Designing an antibody Fv against a PspA/IM30 family protein

Target, a PspA/IM30 family protein from Parabacteroides distasonis: MKKILSILRGKKQTERLSELRSQEIMRALDSALNNVEEQKVLADIRYHEEINNLGDDGVNYKSKINQLIEYKETIINADNTIQAINEIKKDLDSEVEDINP

Starting Fv, with heavy (H:) and light (L:) chains each numbered sequentially: VH: EVQLVESGGGVVQPGGSLRLSCVASGFTVKNHHMNWVRQAPGKGLEWVAFVRHKFNMNYYAESVRGRFTISRDDSKNTVFLQMDSLRPEDTAIYYCAKDIRFKDDGSLTRAFDHWGQGTLVTVSS VL: QSALTQPASVSGSPGQSITISCTGTSSSPVFSEGVSWYRQHPGEAPKAIIFDTSRRPSGISNRFSGSKFGNTASLTISGLQAEDEADYYCAAQGYSDRILFGGGTKVTVL

Folding the sequences together gives this model.
């Protein structure tokens, strides 16, 4: 009887540690997602501010266009990163099969 | 034949607490993200919280973070919403909603395919 | 302010088609994970009518169709009937698995 209870406790501990590790990975992905989202929001704000100021200084048109391109590239890269993180989160949500083959 | 039945709503004073329950039948709650969605009188829908179907992780709207706690009891097929430090702006009908994501239907979208009837929470002095 | 913008109201006559728009902001990763639509009759719980942008749950009339283009999703109701008079909400996944609802559209059948 104690031997059976010991085996069951050992199995529960292993499942708990695996769950805790998966939880840590998901929290890290959530943190990374929040950081990328903040960078996207900032780039989007700056892009629209620069668009609204276009034409104020004809000497600076080339510099302003380069800045707009950089903001757009930041936004696009952020969107790709967000999509990749979300796909990883979906894979983690679907990974029950490794425990129950 | 999926059913969600909410209960535990009522009238409380500001700063009070309530615990909502959502009893599910026709499916197993532990296999789904389970959500609370609220609707203030005359207003639109507002997502409140969800419990992820695994990893023991909970997510909250910013308006309720630190005051509300979602949980579930898989043995009772029930989802809970503990609401503490209630405010007048928390007055709403609270719906329990089943998330369709991670079903065999091939959907990857978060969508609420079944809703309960709702339970009314009124926070007033 | 909702993160998803819907018109406050749309109206049509019986038999006509109407379209409800749902537009996300440029700072939001809406619609890459699809969009869902909910109908709510007065005094009732919402009911899903479209999920994954264009798919209908079992029991939903093929008069309801959904689509998206860019940062705008659309719900079209063809053959408008009196029972279609309701509030309609779009929803999409926001950042960090949060759900965003549109502000809702009241559909009136004239």

Every structure here was predicted, and every binding outcome was inferred from those models rather than measured.

1. H:K54L replaced a CDR-H2 lysine that lay against target Asp93 and hydrogen-bonded to the target backbone at Leu92, Asp93 and Glu95. The predicted effect was strongly negative, and the starting design remained the running best. The variant could not be placed reliably on the target, so its contacts were unknown. Leucine has neither a charge nor a side-chain hydrogen-bond donor, which probably made it a poor partner for this acidic stretch.

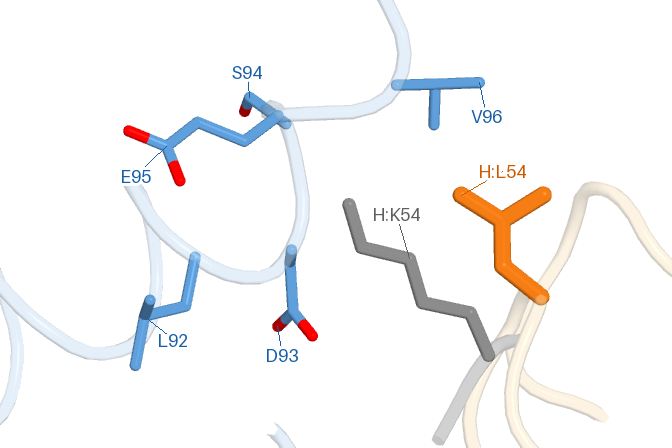
H:K54L overlaid on the earlier pose, with the old side chain gray, the new one orange and target Leu92 to Val96 blue. In every panel, a dashed line is a polar contact in that particular model; the discussion ignores those that don't recur across predictions.

2. L:P29D changed a CDR-L1 proline that had no lasting contact with the target. Predicted binding stayed about the same, and the mutation was dropped. The aspartate did not engage the target either. Elsewhere, L:Ser28 gained a hydrogen bond to target Lys40 while H:Arg101 lost contact with target Lys90, changes that may have offset each other.

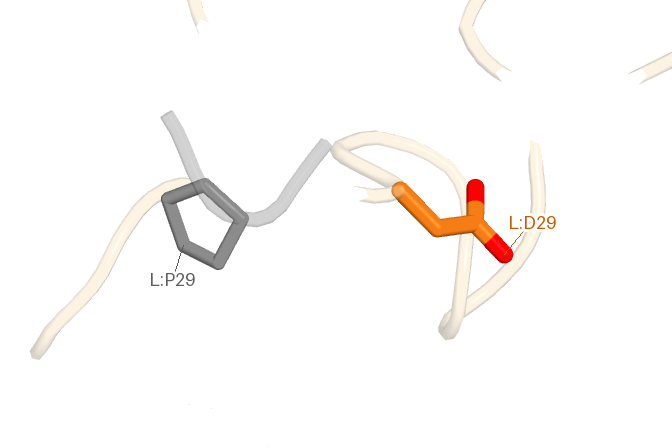
L:P29D with the old binder overlaid on the new pose and no target residue near enough to draw.

3. L:Y95F removed the hydroxyl from a CDR-L3 tyrosine that rested against target Glu37. The modelled interaction got stronger, and this design became the running best. Phenylalanine kept that contact and also reached target Val41, one helical turn away. A fully nonpolar ring probably suited the valine's methyl groups better than a ring with a polar tip.

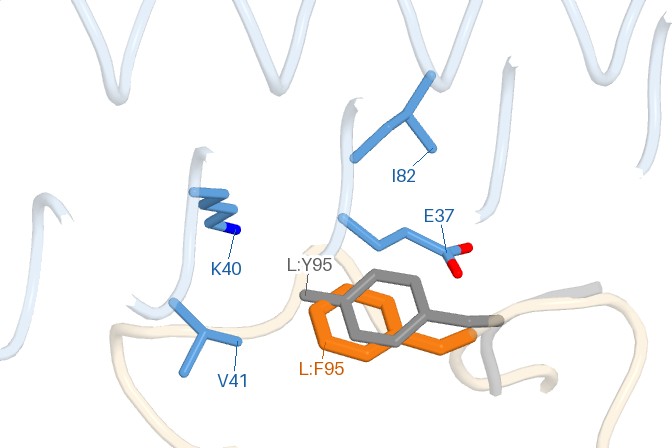
L:Y95F with target Glu37, Lys40, Val41 and Ile82.

4. H:K54I put isoleucine in place of the lysine that bonded to the backbone of target Leu92, Asp93 and Glu95. It was expected to reduce affinity sharply and was discarded. As with leucine, no dependable binding geometry emerged. Two differently branched hydrocarbons had fared alike, suggesting that the missing charge and hydrogen bonds mattered more than shape.

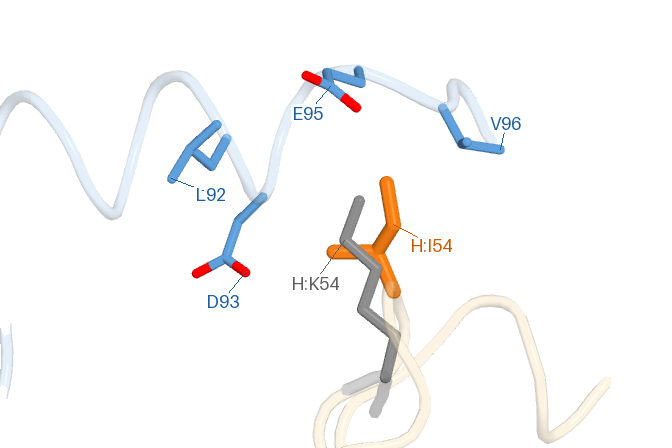
H:K54I with target Leu92, Asp93, Glu95 and Val96.

5. H:Y59I replaced a CDR-H2 tyrosine that both touched and hydrogen-bonded to target Asp30. The mutation was predicted to diminish binding, so tyrosine stayed. Isoleucine made no persistent contact, probably because it is shorter and lacks a hydroxyl. The losses spread: H:Met57 left target Arg27, L:Phe95 left target Val41, and the L:Ser96 backbone lost its hydrogen bond to target Glu37.

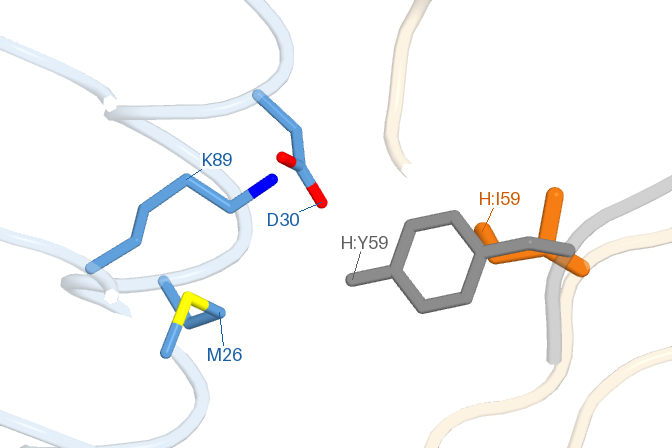
H:Y59I with target Met26, Asp30 and Lys89.

6. L:F95H exchanged the ring lying against target Glu37 and Val41 for a smaller, polar one. The modelled interaction got weaker, and phenylalanine was retained. Histidine formed a hydrogen bond to target Asn34 but gave up both packing contacts, and neighboring L:Ser96 lost its hydrogen bonds to target Glu37. The new polar contact apparently could not replace a well-seated nonpolar ring.

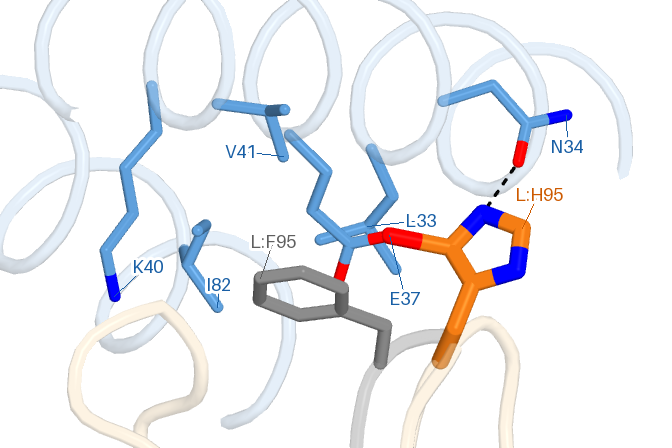
L:F95H with target residues including Asn34, Glu37 and Val41.

7. L:S26Y enlarged a CDR-L1 serine that only grazed target Lys40, Asp44 and His48. The predicted effect was neutral, leaving the running best unchanged. Tyrosine settled against target Asp44, but a ring beside a carboxylate at the interface edge probably buried little useful surface.

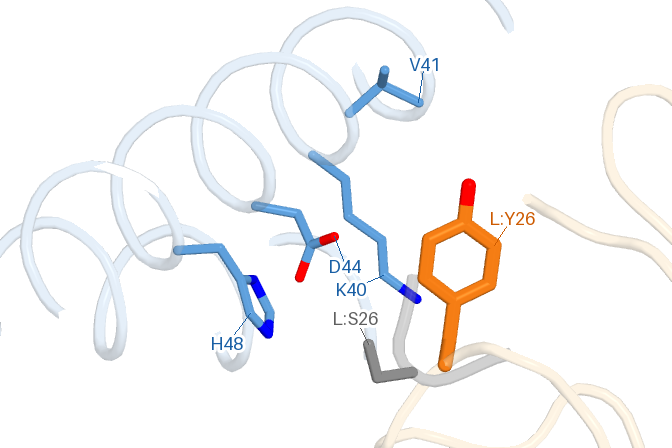
L:S26Y with target Lys40, Val41, Asp44 and His48.

8. H:K54R substituted arginine for the lysine bonded to the target backbone at Leu92, Asp93 and Glu95. This was expected to enhance affinity, and it joined L:Y95F in the running best. Of those backbone bonds, arginine kept only the one to Leu92, but it formed salt bridges with target Glu19 and Glu95. Next door, H:Phe55 traded contact with target Leu92 for Glu19. Arginine's longer reach and broad charged head likely let it link acidic residues from two separate stretches of the target.

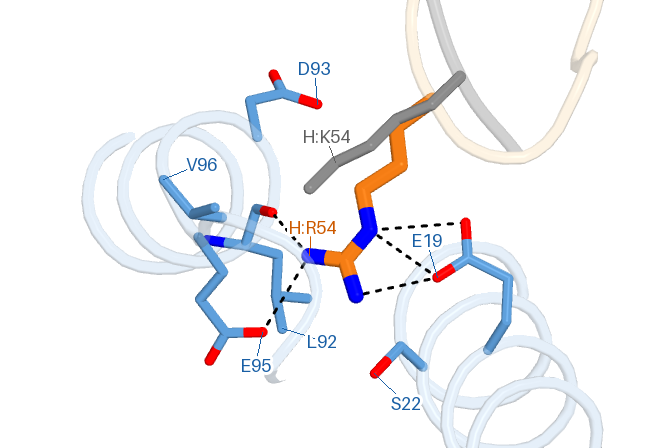
H:K54R with target residues including Glu19, Leu92 and Glu95.

9. H:H53R altered the adjacent CDR-H2 histidine, which sat against target Asp93 and hydrogen-bonded to its backbone. The predicted effect was positive, and the mutation was carried forward. Arginine instead bonded to the backbone of target Val96 and formed a salt bridge with Asp98, both in the target's C-terminal tail. CDR-H1 engaged that tail too: H:Thr28 bonded to the backbone of Asn100, H:Lys30 met Ile99, and H:Asn31 met Asp98. A long cation plausibly helped hold the acidic tail against the heavy chain.

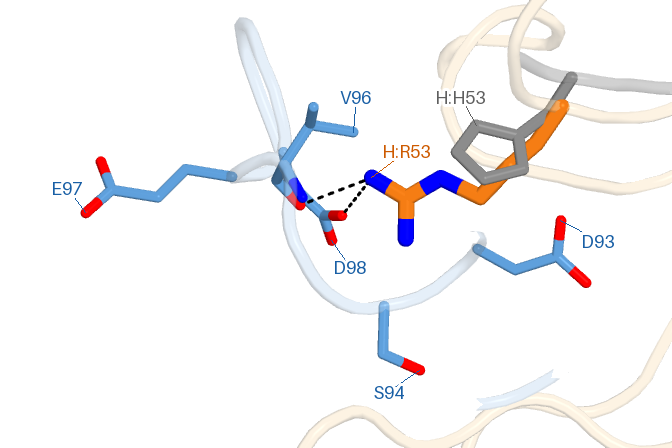
H:H53R with target Asp93, Ser94, Val96, Glu97 and Asp98.

10. L:F95N placed a small amide where phenylalanine had contacted target Glu37 and Val41. It was predicted to diminish binding and was not kept. Asparagine touched target Glu37 and Ile82 but not Val41. The L:Ser96 side chain lost its bond to target Glu37, and H:Arg54 lost its packing against target Glu95. Tyrosine, histidine and asparagine had all lacked the valine contact, supporting the inference that it contributed to phenylalanine's advantage.

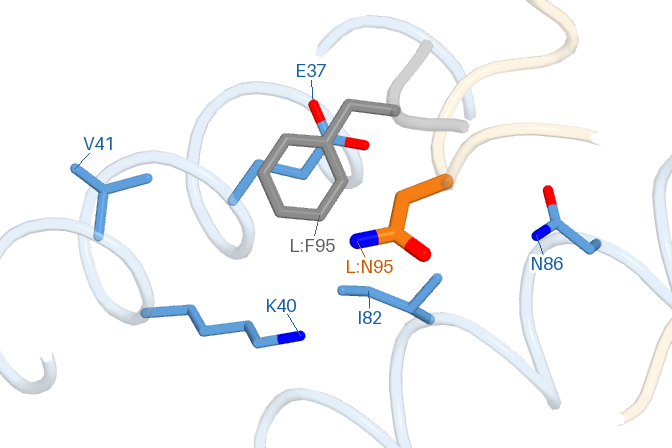
L:F95N with target residues including Glu37, Val41 and Ile82.

11. H:R54K restored lysine where arginine now formed salt bridges with target Glu19 and Glu95, bonded to the Leu92 backbone and lay against Glu95 and Val96. The predicted effect was negative, so arginine stayed. Lysine touched target Val96 and bonded to the Glu97 backbone but made neither salt bridge, and H:Phe55 lost contact with target Glu19. Arginine's geometry therefore seemed to add something beyond positive charge, whether histidine or arginine sat beside it.

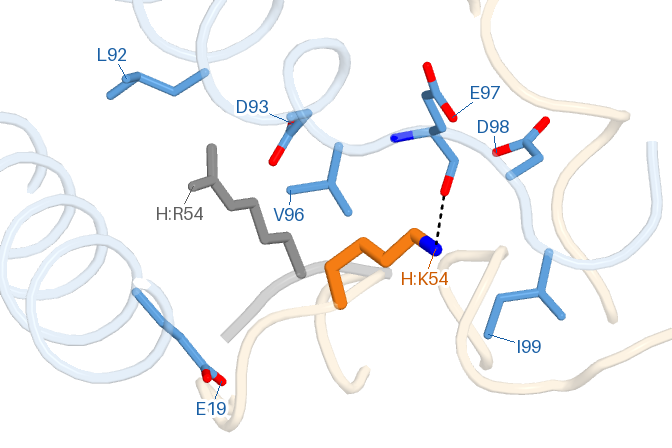
H:R54K with target residues including Glu19, Leu92, Val96 and Glu97.

12. L:S27Y replaced a CDR-L1 serine in marginal contact with target Asp44. Expected affinity was essentially unchanged, and the design was set aside. The tyrosine leaned on Asp44, just as L:Tyr26 had, again suggesting that extra bulk against this aspartate offered little.

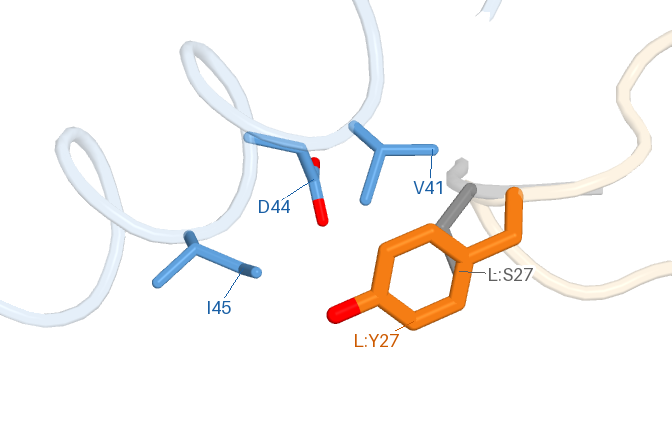
L:S27Y with target Val41, Asp44 and Ile45.

13. L:S32G removed a CDR-L1 side chain that rested on target Gln83. The modelled interaction held about level, and the running best kept its serine. Glycine had no stable contact, while H:Lys103 in CDR-H3 gained a salt bridge to target Asp98. Either the serine had contributed little or the new bridge compensated for it.

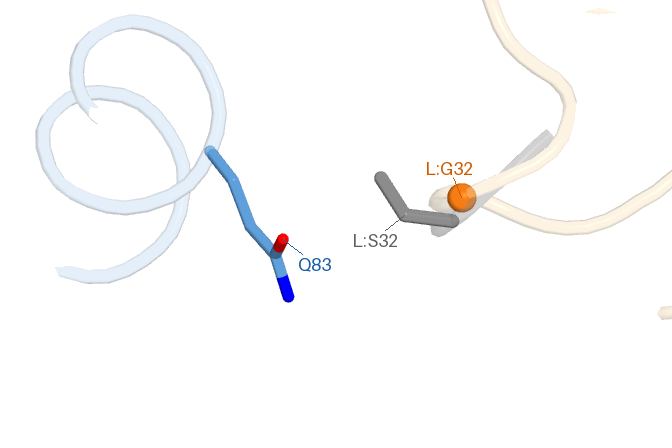
L:S32G with target Gln83.

14. L:E33K reversed the charge of a CDR-L1 glutamate that formed a salt bridge with target Lys90. The mutation was expected to reduce affinity and was rejected. The new lysine lay against target Asn86 instead. The backbones of H:Gly106 and H:Ser107 picked up hydrogen bonds to target Lys90, and H:Arg54 shifted its packing from target Glu95 to Asp93. These adjustments apparently did not repay the lost charge pair.

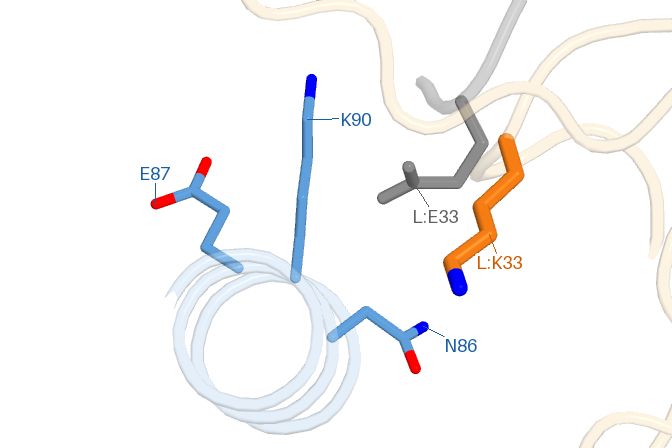
L:E33K with target Asn86, Glu87 and Lys90.

15. L:S28K changed a CDR-L1 serine whose backbone hydrogen-bonded to target Lys40. Predicted binding was much as before, and the mutation was not adopted. The new lysine only brushed Lys40, while H:Leu108 gained contact with target Asp93. The lost peripheral bond was probably minor or readily offset.

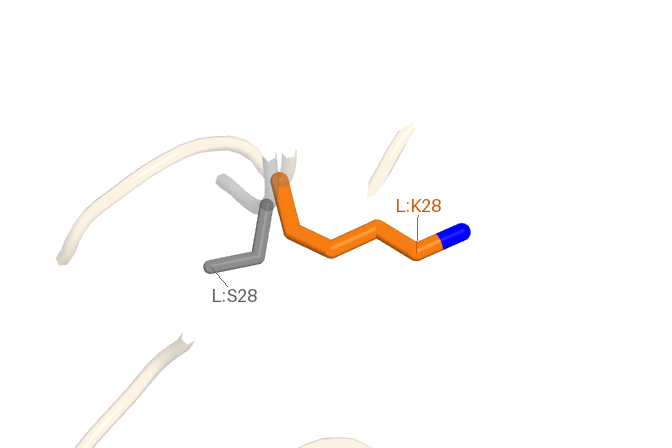
L:S28K, with no target residue close enough to be shown.

The best design overall was H:H53R + H:K54R + L:Y95F, a combination predicted to boost binding greatly over the start: VH: EVQLVESGGGVVQPGGSLRLSCVASGFTVKNHHMNWVRQAPGKGLEWVAFVRRRFNMNYYAESVRGRFTISRDDSKNTVFLQMDSLRPEDTAIYYCAKDIRFKDDGSLTRAFDHWGQGTLVTVSS VL: QSALTQPASVSGSPGQSITISCTGTSSSPVFSEGVSWYRQHPGEAPKAIIFDTSRRPSGISNRFSGSKFGNTASLTISGLQAEDEADYYCAAQGFSDRILFGGGTKVTVL

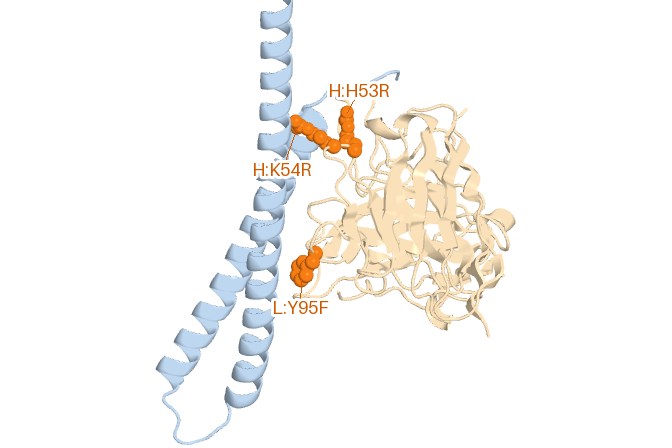
The final complex, with the target pale blue, the binder pale orange and the side chains of H:Arg53, H:Arg54 and L:Phe95 as orange spheres.

The predictions favored long, positively charged side chains in CDR-H2 facing the target's acidic residues: H:Arg53 for Asp98 and the tail backbone, and H:Arg54 for Glu19 and Glu95. They also favored the nonpolar ring of L:Phe95 against target Glu37 and Val41, the hydrogen-bonding H:Tyr59 at target Asp30, and the negative charge of L:Glu33 opposite target Lys90.

Other modelled contacts were never tested by mutation. These included salt bridges from H:Arg52 to target Asp93 and from L:Asp97 to target Lys89, the packing of H:Phe55 and H:Met57 against target Met26, and hydrogen bonds from L:Ser96 to target Asn34 and Glu37.

Above all, the predictions argued against aliphatic residues at H:54. They also disfavored isoleucine at H:59, smaller polar side chains at L:95 and charge reversal at L:33. The substitutions tried at L:26 to L:29 and L:32 made little predicted difference, even when they added a contact.